# Notebook: changes to an antibody Fv against a DUF1922 domain protein

The target is a DUF1922 domain-containing protein from a Thorarchaeota archaeon.

Target sequence: MSETRGMIRVYRCSRCHNVGYSRVGEKSDDSMCSLCSATISHSPSAIYVETPEEAQQRMRAMVMRGEFDKPGVKRGLGVKRRVYNIVLSLVETNRGRPVTREQVMQECDDAKIANEKANNFLSQLEDEGLLISDEGLLTVAGGGTA

Starting antibody Fv, heavy chain (HC) and light chain (LC), each numbered sequentially: VH: QVQLQQSRAELARPGASVKMSCKASGYTFTKYLMQWVKQRPGQALEWIGYIFPDDGDTKNNQKFKDKATLTADKSSSTAYMQLSSLTSDDSAVYYCARMTMGFDYWGQGTTLTVSS VL: DIVLTQSPAILSVTPGDSVSLSCRASQSVLFNLHWYQQRSHESPRLLITYVSYLRSGIPSRFSGNGSGTDFTLNINSVETEDFGMYFCQQLISSPPTFGGGTKLEIK

This is the structural model for those sequences.
């Protein structure tokens, strides 16, 4: 395989609120916001990827999370957001490791989300790059390894 | 309601300096960058720089580093821009704008006319 | 600095027409591309953030698409209040830069 070029940190700047990325050699490196030059350090919310294409997908997800959290988000987006948050919560509980689709579907069922809607929203979230699926496992944030 | 109220139009002679203001209301002034933008008649928008009112940190576009000085007064929620050594090229409308995900609120603009 | 090139410079249309305005970046800005409207004698108004996210209060006839270096603002069925200038802006890196603008005018 070609050389590893380090990693790309995807972040939301706490000072200018812009979503951006920077290359770092390791997670402990500091970088600077590309727009306002504020120091960007590792945080649990930072996302690390290897390629610009992955960075673009993760930046899109990070922007979408901000839109979901705004007051006045339309009701239809509420169920999709709940499905996304279920996956996120399961991954966090699993120490950042991917979880099975079966676990996600069970949690959606417990939350009174119909199987058809849950499947549809999972597919939409995968198509949008907010979820990553690999061999039946799902994750949301940086692949979360422990 | 977020509002940015800019100071009145200015008429100045070449070589003079002017200081214009942008008073913010409806949000926490110290939490967001204040941006400054220049627009000459019929022309595109040009970024001048920003100030972070919390600590007074500034960054200017290199084109304006010796032209524009940005300051802020936290107690009055007012940002200021001083333009020095004025020439006719400085005749423009100057805007302040709040930074979030984009420049989401803009002042009404302050027109500067520099005439010999 | 990242240069944004907008085309056409002037777009003359009749109300009811649908139009597309182009913005091209000199290097990739990913999707950190924003659109502003400026009506005559007014300050700019943020229409769209991050290519496609409409600001609250902006009519749904406005939409945006693109990524990387090529971006489009679409207006379905232009209304009389839509005439004015449109600017794109990149916020991927400093300095923030704006495109030269497209003037949308009545034919």
């Amino acid at each position: 395989m070609s050389e590893t070029r380090g990693m790309i940190r995807v972040y939301r700047c706490s000072r200018c609120h812009n979503v951006g990325y920077s290359r770092v050699g390791e997670k402990s490196d500091d970088s600077m916001c590309s727009l306002c030059s504020a120091t960007i350090s590792h945080s649990p919310s930072a996302i690390y990827v290897e390629t610009p294409e992955e960075a673009q997908q993760r930046m899109r997800a990070m922007v979408m999370r901000g839109e979901f959290d705004k007051p006045g988000v339309k009701r239809g987006l509420g169920v999709k957001r709940r499905v996304y948050n279920i996956v996120l919560s399961l991954v966090e509980t699993n120490r950042g490791r991917p979880v099975t689709r079966e676990q996600v579907m069970q949690e959606c069922d417990d939350a009174k989300i119909a199987n058809e809607k849950a499947n549809n929203f999972l597919s939409q979230l995968e198509d949008e790059g907010l979820l990553i699926s690999d061999e039946g496992l799902l994750t949301v944030a940086g692949g979360g390894t422990a | 309601q977020v509002q940015l109220q800019q100071s009145r139009a200015e008429l100045a002679r070449p070589g003079a300096s002017v200081k214009m203001s942008c008073k913010a209301s409806g949000y926490t002034f110290t939490k967001y960058l204040m941006q400054w933008v220049k627009q000459r008649p019929g022309q595109a928008l040009e970024w001048i720089g920003y100030i972070f009112p919390d600590d007074g940190d500034t960054k200017n576009n290199q084109k304006f580093k010796d032209k524009a000085t940005l300051t802020a007064d936290k107690s009055s929620s007012t940002a200021y821009m001083q333009l020095s050594s004025l020439t006719s090229d400085d005749s423009a409308v100057y805007y302040c704008a709040r930074m979030t995900m984009g420049f989401d609120y803009w002042g009404q603009g302050t027109t500067l006319t520099v005439s010999s | 600095d990242i240069v944004l090139t907008q085309s056409p410079a002037i777009l003359s249309v009749t109300p009811g027409d649908s139009v597309s305005l182009s913005c091209r970046a000199s290097q990739s800005v990913l999707f950190n591309l924003h659109w502003y409207q400026q009506r005559s004698h007014e300050s700019p108004r943020l229409l769209i953030t991050y290519v496609s996210y409409l600001r609250s209060g902006i009519p749904s006839r406005f939409s945006g698409n693109g990524s990387g270096t090529d971006f489009t603002l679409n207006i379905n069925s232009v209304e009389t209040e839509d005439f004015g200038m449109y600017f794109c802006q990149q916020l991927i890196s400093s300095p923030p830069t704006f495109g030269g603008g497209t003037k949308l005018e009545i034919k």

Structures and binding effects here are all computed, not measured: each effect is a call based on how a structure prediction model scores the interface.

## LC T49N

Carrying LC T49N, the binder is probably no different from the template, which stays as it is. LC 49 is a framework position beside CDR-L2. T49 comes near the target's E67 without making a real contact, while N49 hydrogen-bonds to it. Elsewhere, HC K59 loses its hydrogen bond to the target's S37. One polar contact appears as another goes, which may be why the prediction hardly moves.

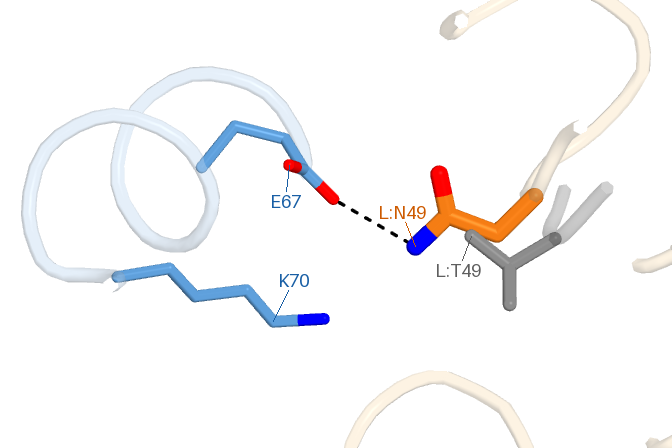
LC T49N near target residues E67 and K70, with the old side chain in gray, the new one in orange and the target in blue. Throughout, dashed lines are the polar contacts of just the one model drawn; only those that persist from model to model count as bonds in the text.

## HC Y32F

Relative to the template, HC Y32F is predicted to make the interaction with the target neither stronger nor weaker. The template is unchanged. This CDR-H1 residue lies against the target's H17, and the phenylalanine stays there. The change removes only a hydroxyl, which has no hydrogen bond to the target in the model, so little is probably lost at this position. LC F31 does lose its contacts with the target's M59 and V63, yet the overall prediction holds level.

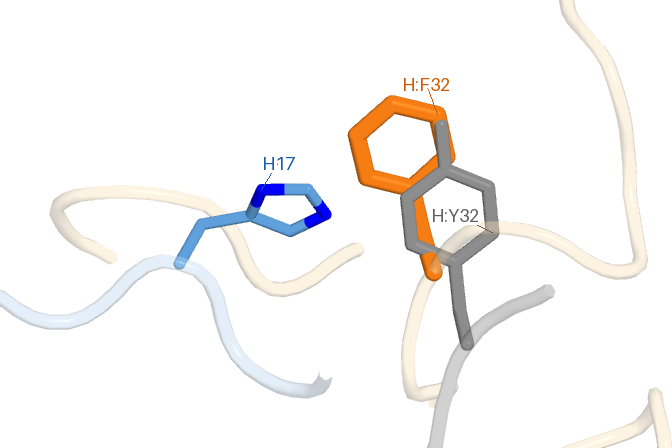
HC Y32F beside target residue H17.

## LC Y50R

LC Y50R in the binder, when compared with the template, is predicted to produce much looser binding. The mutant is dropped. In CDR-L2, Y50 hydrogen-bonds to the side chain of the target's N18 and the backbone of its V19, and its ring rests on V19 and V63. The model cannot place R50 with any certainty, so no replacement contacts can be claimed. A likely reason for the drop is that a charged, flexible side chain is a poor substitute for an aromatic ring against two greasy valines.

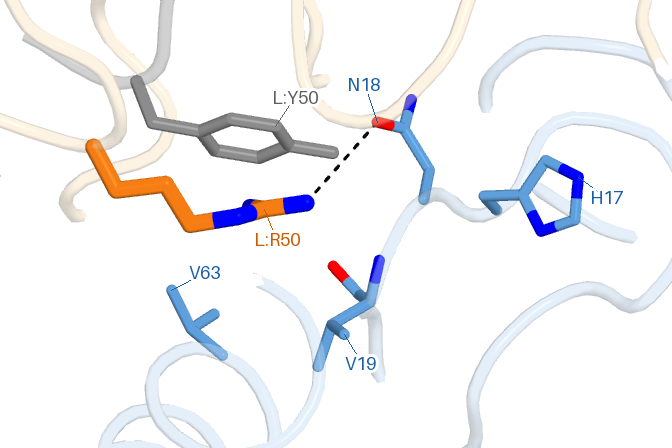
LC Y50R with target residues H17, N18, V19 and V63.

## LC S93Y

Carrying LC S93Y, the binder is probably stronger than the template, and this mutant becomes the new template. S93, in CDR-L3, sits near the target's S34 and L35 but makes no firm contact with either. Y93 lies directly against S34. Nearby contacts shift too: HC M99 moves from the target's N18 to its C16, and LC S94 lets go of L35. The larger aromatic side chain probably helps by covering target surface that the small serine leaves open.

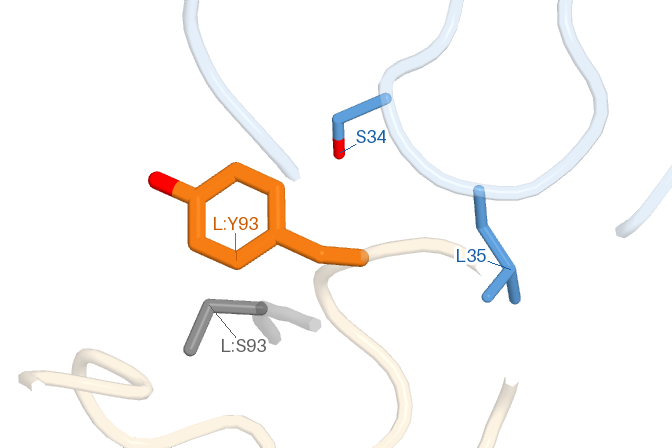
LC S93Y with target residues S34 and L35.

## LC I92N

Relative to the template, LC I92N is predicted to make the interaction with the target much weaker. The template keeps I92. This CDR-L3 residue hydrogen-bonds through its own backbone to the target's S34, and N92 keeps that bond, so its loss cannot be the explanation. The surroundings do change: LC Y93 comes away from S34, HC L33 from the target's R15, and LC F31 from V63, while LC F31 gains Q56 and LC Y53 gains R60. The likely problem is a polar side chain where a greasy one is preferred.

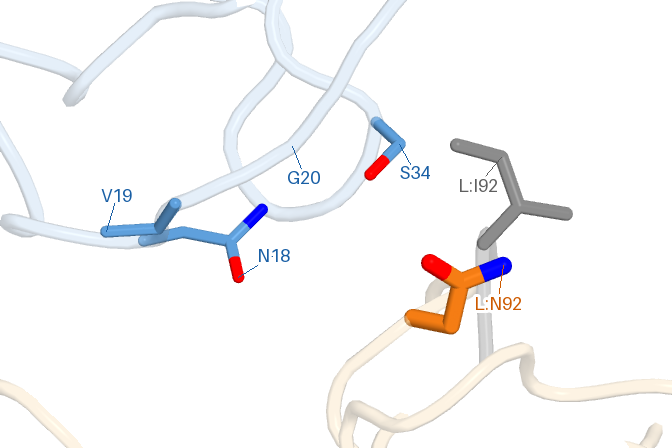
LC I92N with target residues N18, V19, G20 and S34.

## LC L91V

LC L91V in the binder, when compared with the template, is predicted to produce tighter binding. The mutant is carried forward as the template. Residue 91 is in CDR-L3, where leucine hydrogen-bonds through its backbone to the target's N18 and rests its side chain on L35. Valine does both as well. The change trims a greasy side chain slightly without altering its character, and the listed contacts do not explain the gain.

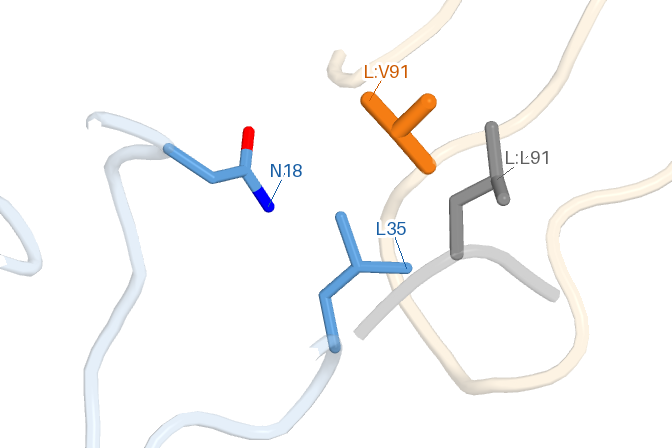
LC L91V with target residues N18 and L35.

## LC Y50F

Carrying LC Y50F, the binder is probably no different from the template, which stays in place. The hydrogen bonds from Y50 to the target's N18 and to the backbone of V19 both disappear. The ring's contacts with V19 and V63 remain. With Y50R predicted to be much weaker, this suggests that the aromatic ring matters more at this CDR-L2 position than the hydroxyl does.

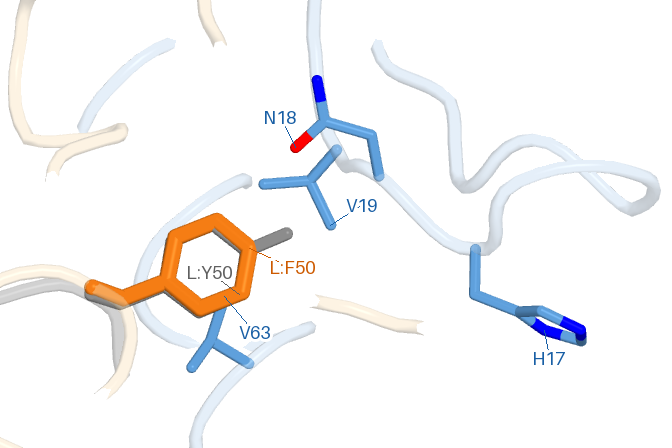
LC Y50F with target residues H17, N18, V19 and V63.

## HC M99A and LC V91L

Relative to the template, HC M99A together with LC V91L is predicted to make the interaction with the target much weaker. Neither change is kept. M99, in CDR-H3, rests on the target's C16, and the shorter alanine hardly reaches it. LC V91L restores the starting leucine, with the same backbone bond to N18 and the same contact with L35. HC L33 also loses R15, while the backbone of HC K31 gains a hydrogen bond to H17. Undoing L91V should cost something, but the predicted drop is larger than the earlier gain. Losing the methionine's bulk may therefore matter too, though M99A is not tested alone.

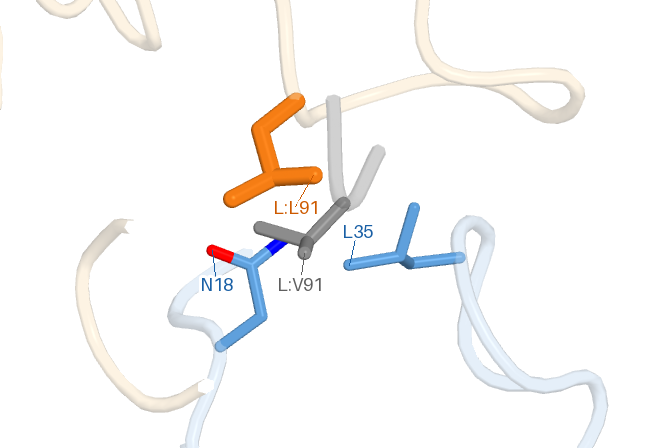
LC V91L, one of the two changes, with target residues N18 and L35.

## LC F31Y

LC F31Y in the binder, when compared with the template, is predicted to produce much looser binding. The template keeps F31. In CDR-L1, the phenylalanine lies against the target's M59, R60 and V63. Tyrosine keeps R60 and picks up Q56, but loses M59 and V63, the two greasy partners. The added hydroxyl is probably unwelcome in such nonpolar surroundings.

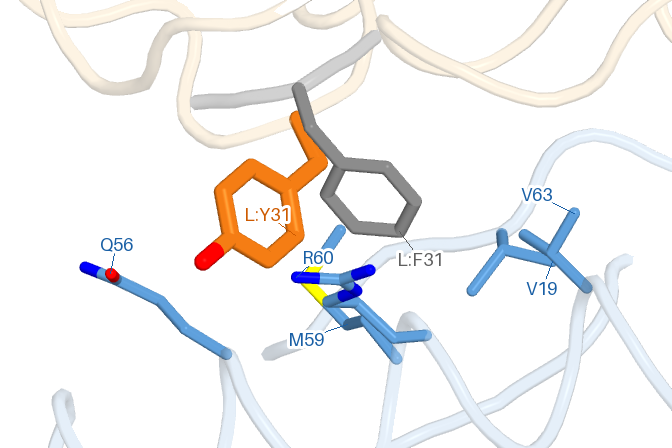
LC F31Y with target residues V19, Q56, M59, R60 and V63.

## LC Y50P

Carrying LC Y50P, the binder is probably much weaker than the template, which does not change. Y50 offers its hydrogen bonds to the target's N18 and V19 backbone, plus a ring against V19 and V63. P50 has no dependable position in the model. Proline is smaller and has no aromatic ring, which fits the pattern at this position: phenylalanine is tolerated, while arginine and proline are both predicted to be costly.

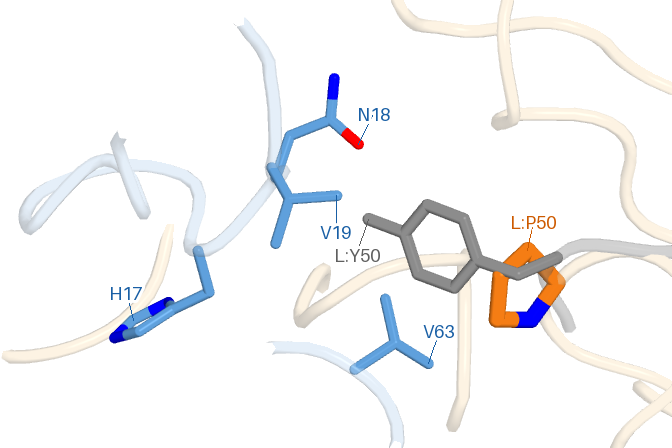
LC Y50P, with the mutant laid onto the earlier design's pose, near target residues H17, N18, V19 and V63.

## LC Y50F and LC Y53K

Relative to the template, LC Y50F with LC Y53K is predicted to make the interaction with the target much weaker. The pair is set aside. F50 keeps its contacts with V19 and V63 and loses the hydrogen bonds, just as it does alone. Y53, also in CDR-L2, lies against the target's V63, M64 and E67; K53 keeps V63 and E67 but loses M64. LC L30 also loses M59. Because Y50F alone is predicted to be neutral on this same template, most of the drop probably comes with Y53K. An aromatic side chain seems to suit this spot better than a charged one, even with the acidic E67 nearby.

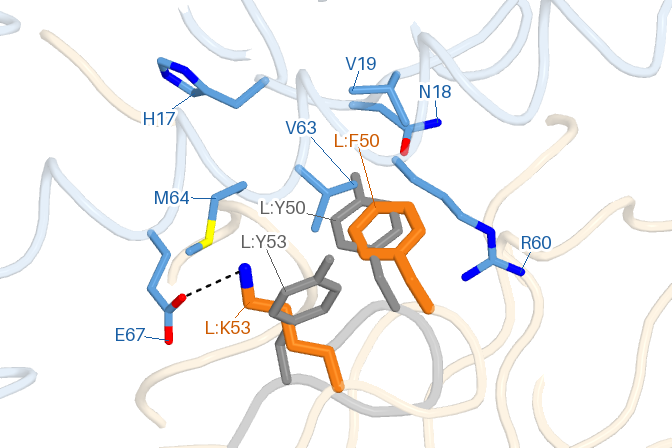
LC Y50F and LC Y53K with target residues H17, N18, V19, R60, V63, M64 and E67.

## HC L33A

HC L33A in the binder, when compared with the template, is predicted to produce much looser binding. L33 stays. This CDR-H1 leucine rests on the target's R15 and C16, and alanine holds no steady contact with the target. HC D55 gains a salt bridge with R15, while HC Y50 loses its hydrogen bond to the same residue. The new salt bridge does not rescue the prediction, probably because alanine is too small to fill the leucine's place.

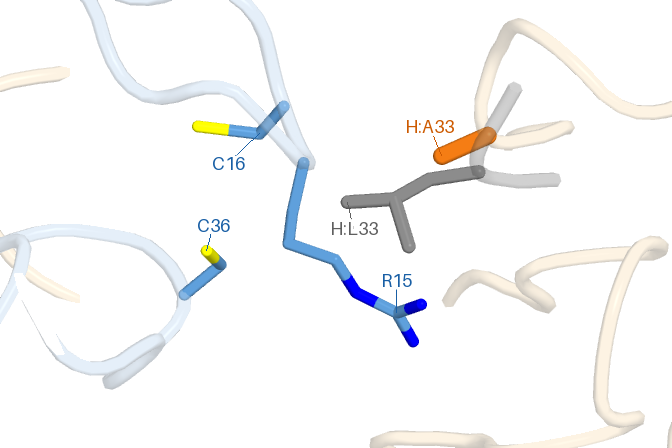
HC L33A with target residues R15, C16 and C36.

## LC N32Y

Carrying LC N32Y, the binder is probably much weaker than the template, so N32 remains. This CDR-L1 asparagine hydrogen-bonds to the target's N18 and to the backbone of V19. The model gives Y32 no reliable placement, and neither bond can be counted on. Tyrosine is much bulkier than asparagine, so it probably cannot take over this compact polar role.

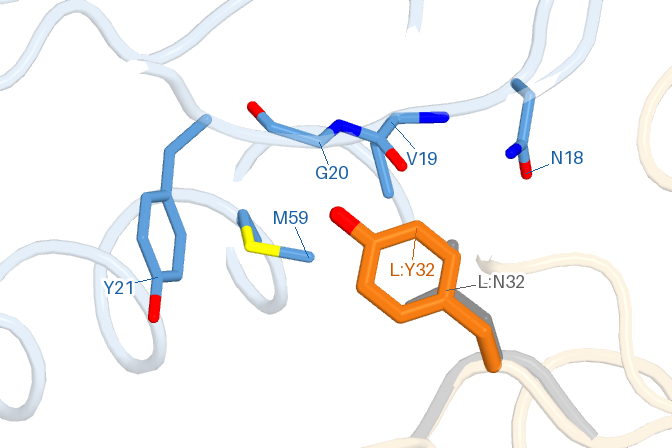
LC N32Y, with the mutant laid onto the earlier design's pose, near target residues N18, V19, G20, Y21 and M59.

## HC D57W

Relative to the template, HC D57W is predicted to make the interaction with the target much weaker. The template retains D57. In CDR-H2, the aspartate forms a salt bridge with the target's R15; W57 only comes near R15 and C36. The whole pose shifts, HC Y50 loses its hydrogen bond to R15, and LC V91 leaves L35. LC R55 also moves away from the target's K70, a like charge, but that relief does not make up the difference. Losing the negative charge opposite R15 is the likeliest cause.

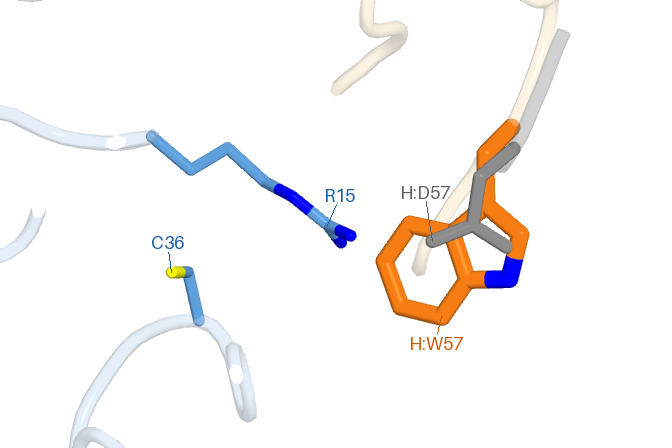
HC D57W with target residues R15 and C36.

## LC S56N

LC S56N in the binder, when compared with the template, is predicted to produce equivalent binding. The template stands. S56, in CDR-L2, lies near the target's K74 without a firm contact, and N56 is similarly loose beside G72. One small polar residue replaces another where little is being held, so a flat result is unsurprising.

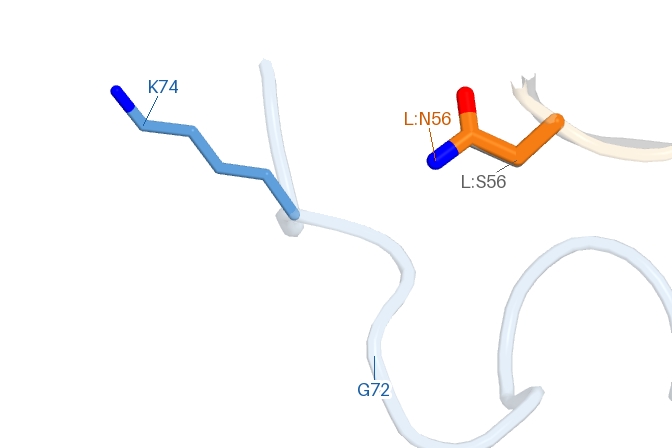
LC S56N with target residues G72 and K74.

## HC T100L and LC F31Y

Carrying HC T100L and LC F31Y, the binder is probably much weaker than the template, and neither change is kept. In CDR-H3, T100 makes only loose contact with the target, while L100 settles against H17 and K70. Y31 again gives up M59 and V63. HC D55 gains a salt bridge with R15, but HC L33 and HC Y50 lose their contacts with that residue, and LC V91 loses L35. F31Y alone is already predicted to be much weaker, so it can account for the direction of this result. The effect of T100L remains unresolved.

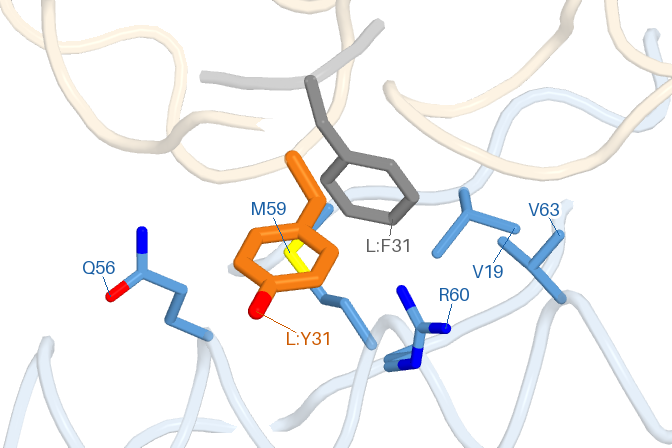
LC F31Y, one of the two changes, with target residues V19, Q56, M59, R60 and V63.

## HC Y32H and HC Y50W

Relative to the template, HC Y32H with HC Y50W is predicted to make the interaction with the target stronger. The double mutant becomes the template. In CDR-H1, H32 has only slight contact with the target's H17, where Y32 rests firmly. In CDR-H2, Y50 hydrogen-bonds to R15 and to the backbone of C36 and lies against C36; W50 loses both bonds but spreads over R15 as well as C36. LC R55 also no longer crowds K70. The broader aromatic surface of tryptophan may outweigh the lost bonds, but the two changes are not tested separately.

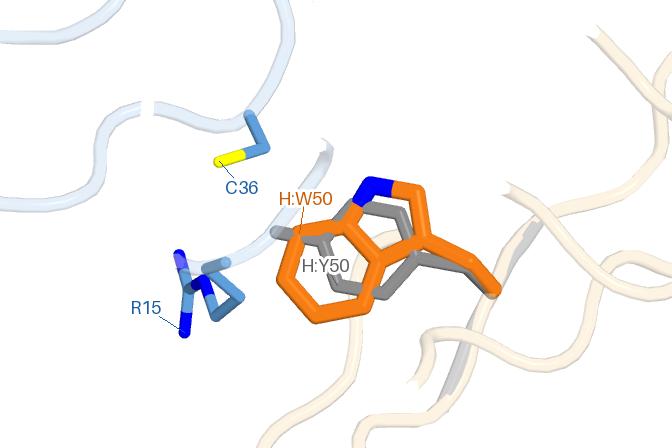
HC Y50W, with the old binder laid onto the new pose, near target residues R15 and C36.

## The best design

The last double mutant is the overall best, and is predicted to bind much more strongly than the starting Fv. It carries HC Y32H, HC Y50W, LC L91V and LC S93Y.

Final sequence: VH: QVQLQQSRAELARPGASVKMSCKASGYTFTKHLMQWVKQRPGQALEWIGWIFPDDGDTKNNQKFKDKATLTADKSSSTAYMQLSSLTSDDSAVYYCARMTMGFDYWGQGTTLTVSS VL: DIVLTQSPAILSVTPGDSVSLSCRASQSVLFNLHWYQQRSHESPRLLITYVSYLRSGIPSRFSGNGSGTDFTLNINSVETEDFGMYFCQQVIYSPPTFGGGTKLEIK

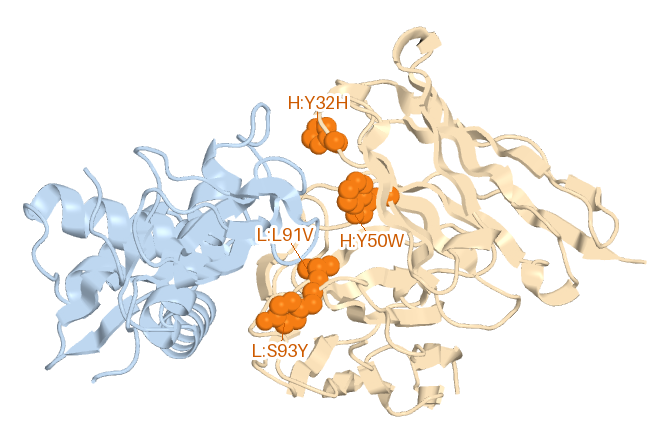
The whole final complex, with the target in pale blue, the binder in pale orange and the side chains that differ from the start as orange spheres.

## What this target wants from a binder

The predictions favor a light chain that sets aromatic and greasy side chains against the target's V19, M59 and V63. LC 31 should stay phenylalanine, since even an added hydroxyl is predicted to be costly. LC 50 needs an aromatic ring: tyrosine and phenylalanine score alike, while arginine and proline do not hold up. LC 53 also appears to want an aromatic residue rather than lysine, though that evidence comes from a pair.

Between these sits a polar spot. LC N32 reaches the target's N18 and the V19 backbone, and bulky tyrosine is a poor replacement. In CDR-L3, the predictions favor valine over leucine at LC 91, a greasy residue over asparagine at LC 92, and tyrosine over serine at LC 93.

On the heavy chain, the target's R15 is the center of attention. It wants an acid at HC 57 and a leucine-sized greasy side chain at HC 33. Tryptophan at HC 50 looks promising, but its benefit is not separated from that of Y32H. Methionine at HC 99 is probably worth keeping, with similar doubt.

LC 49, LC 56 and HC 32 tolerate the single changes tried, so they offer room to adjust other properties. The main things to avoid are charge or lost aromaticity in the CDR-L2 contacts, extra polarity at LC 31 and LC 92, and loss of the acid facing R15.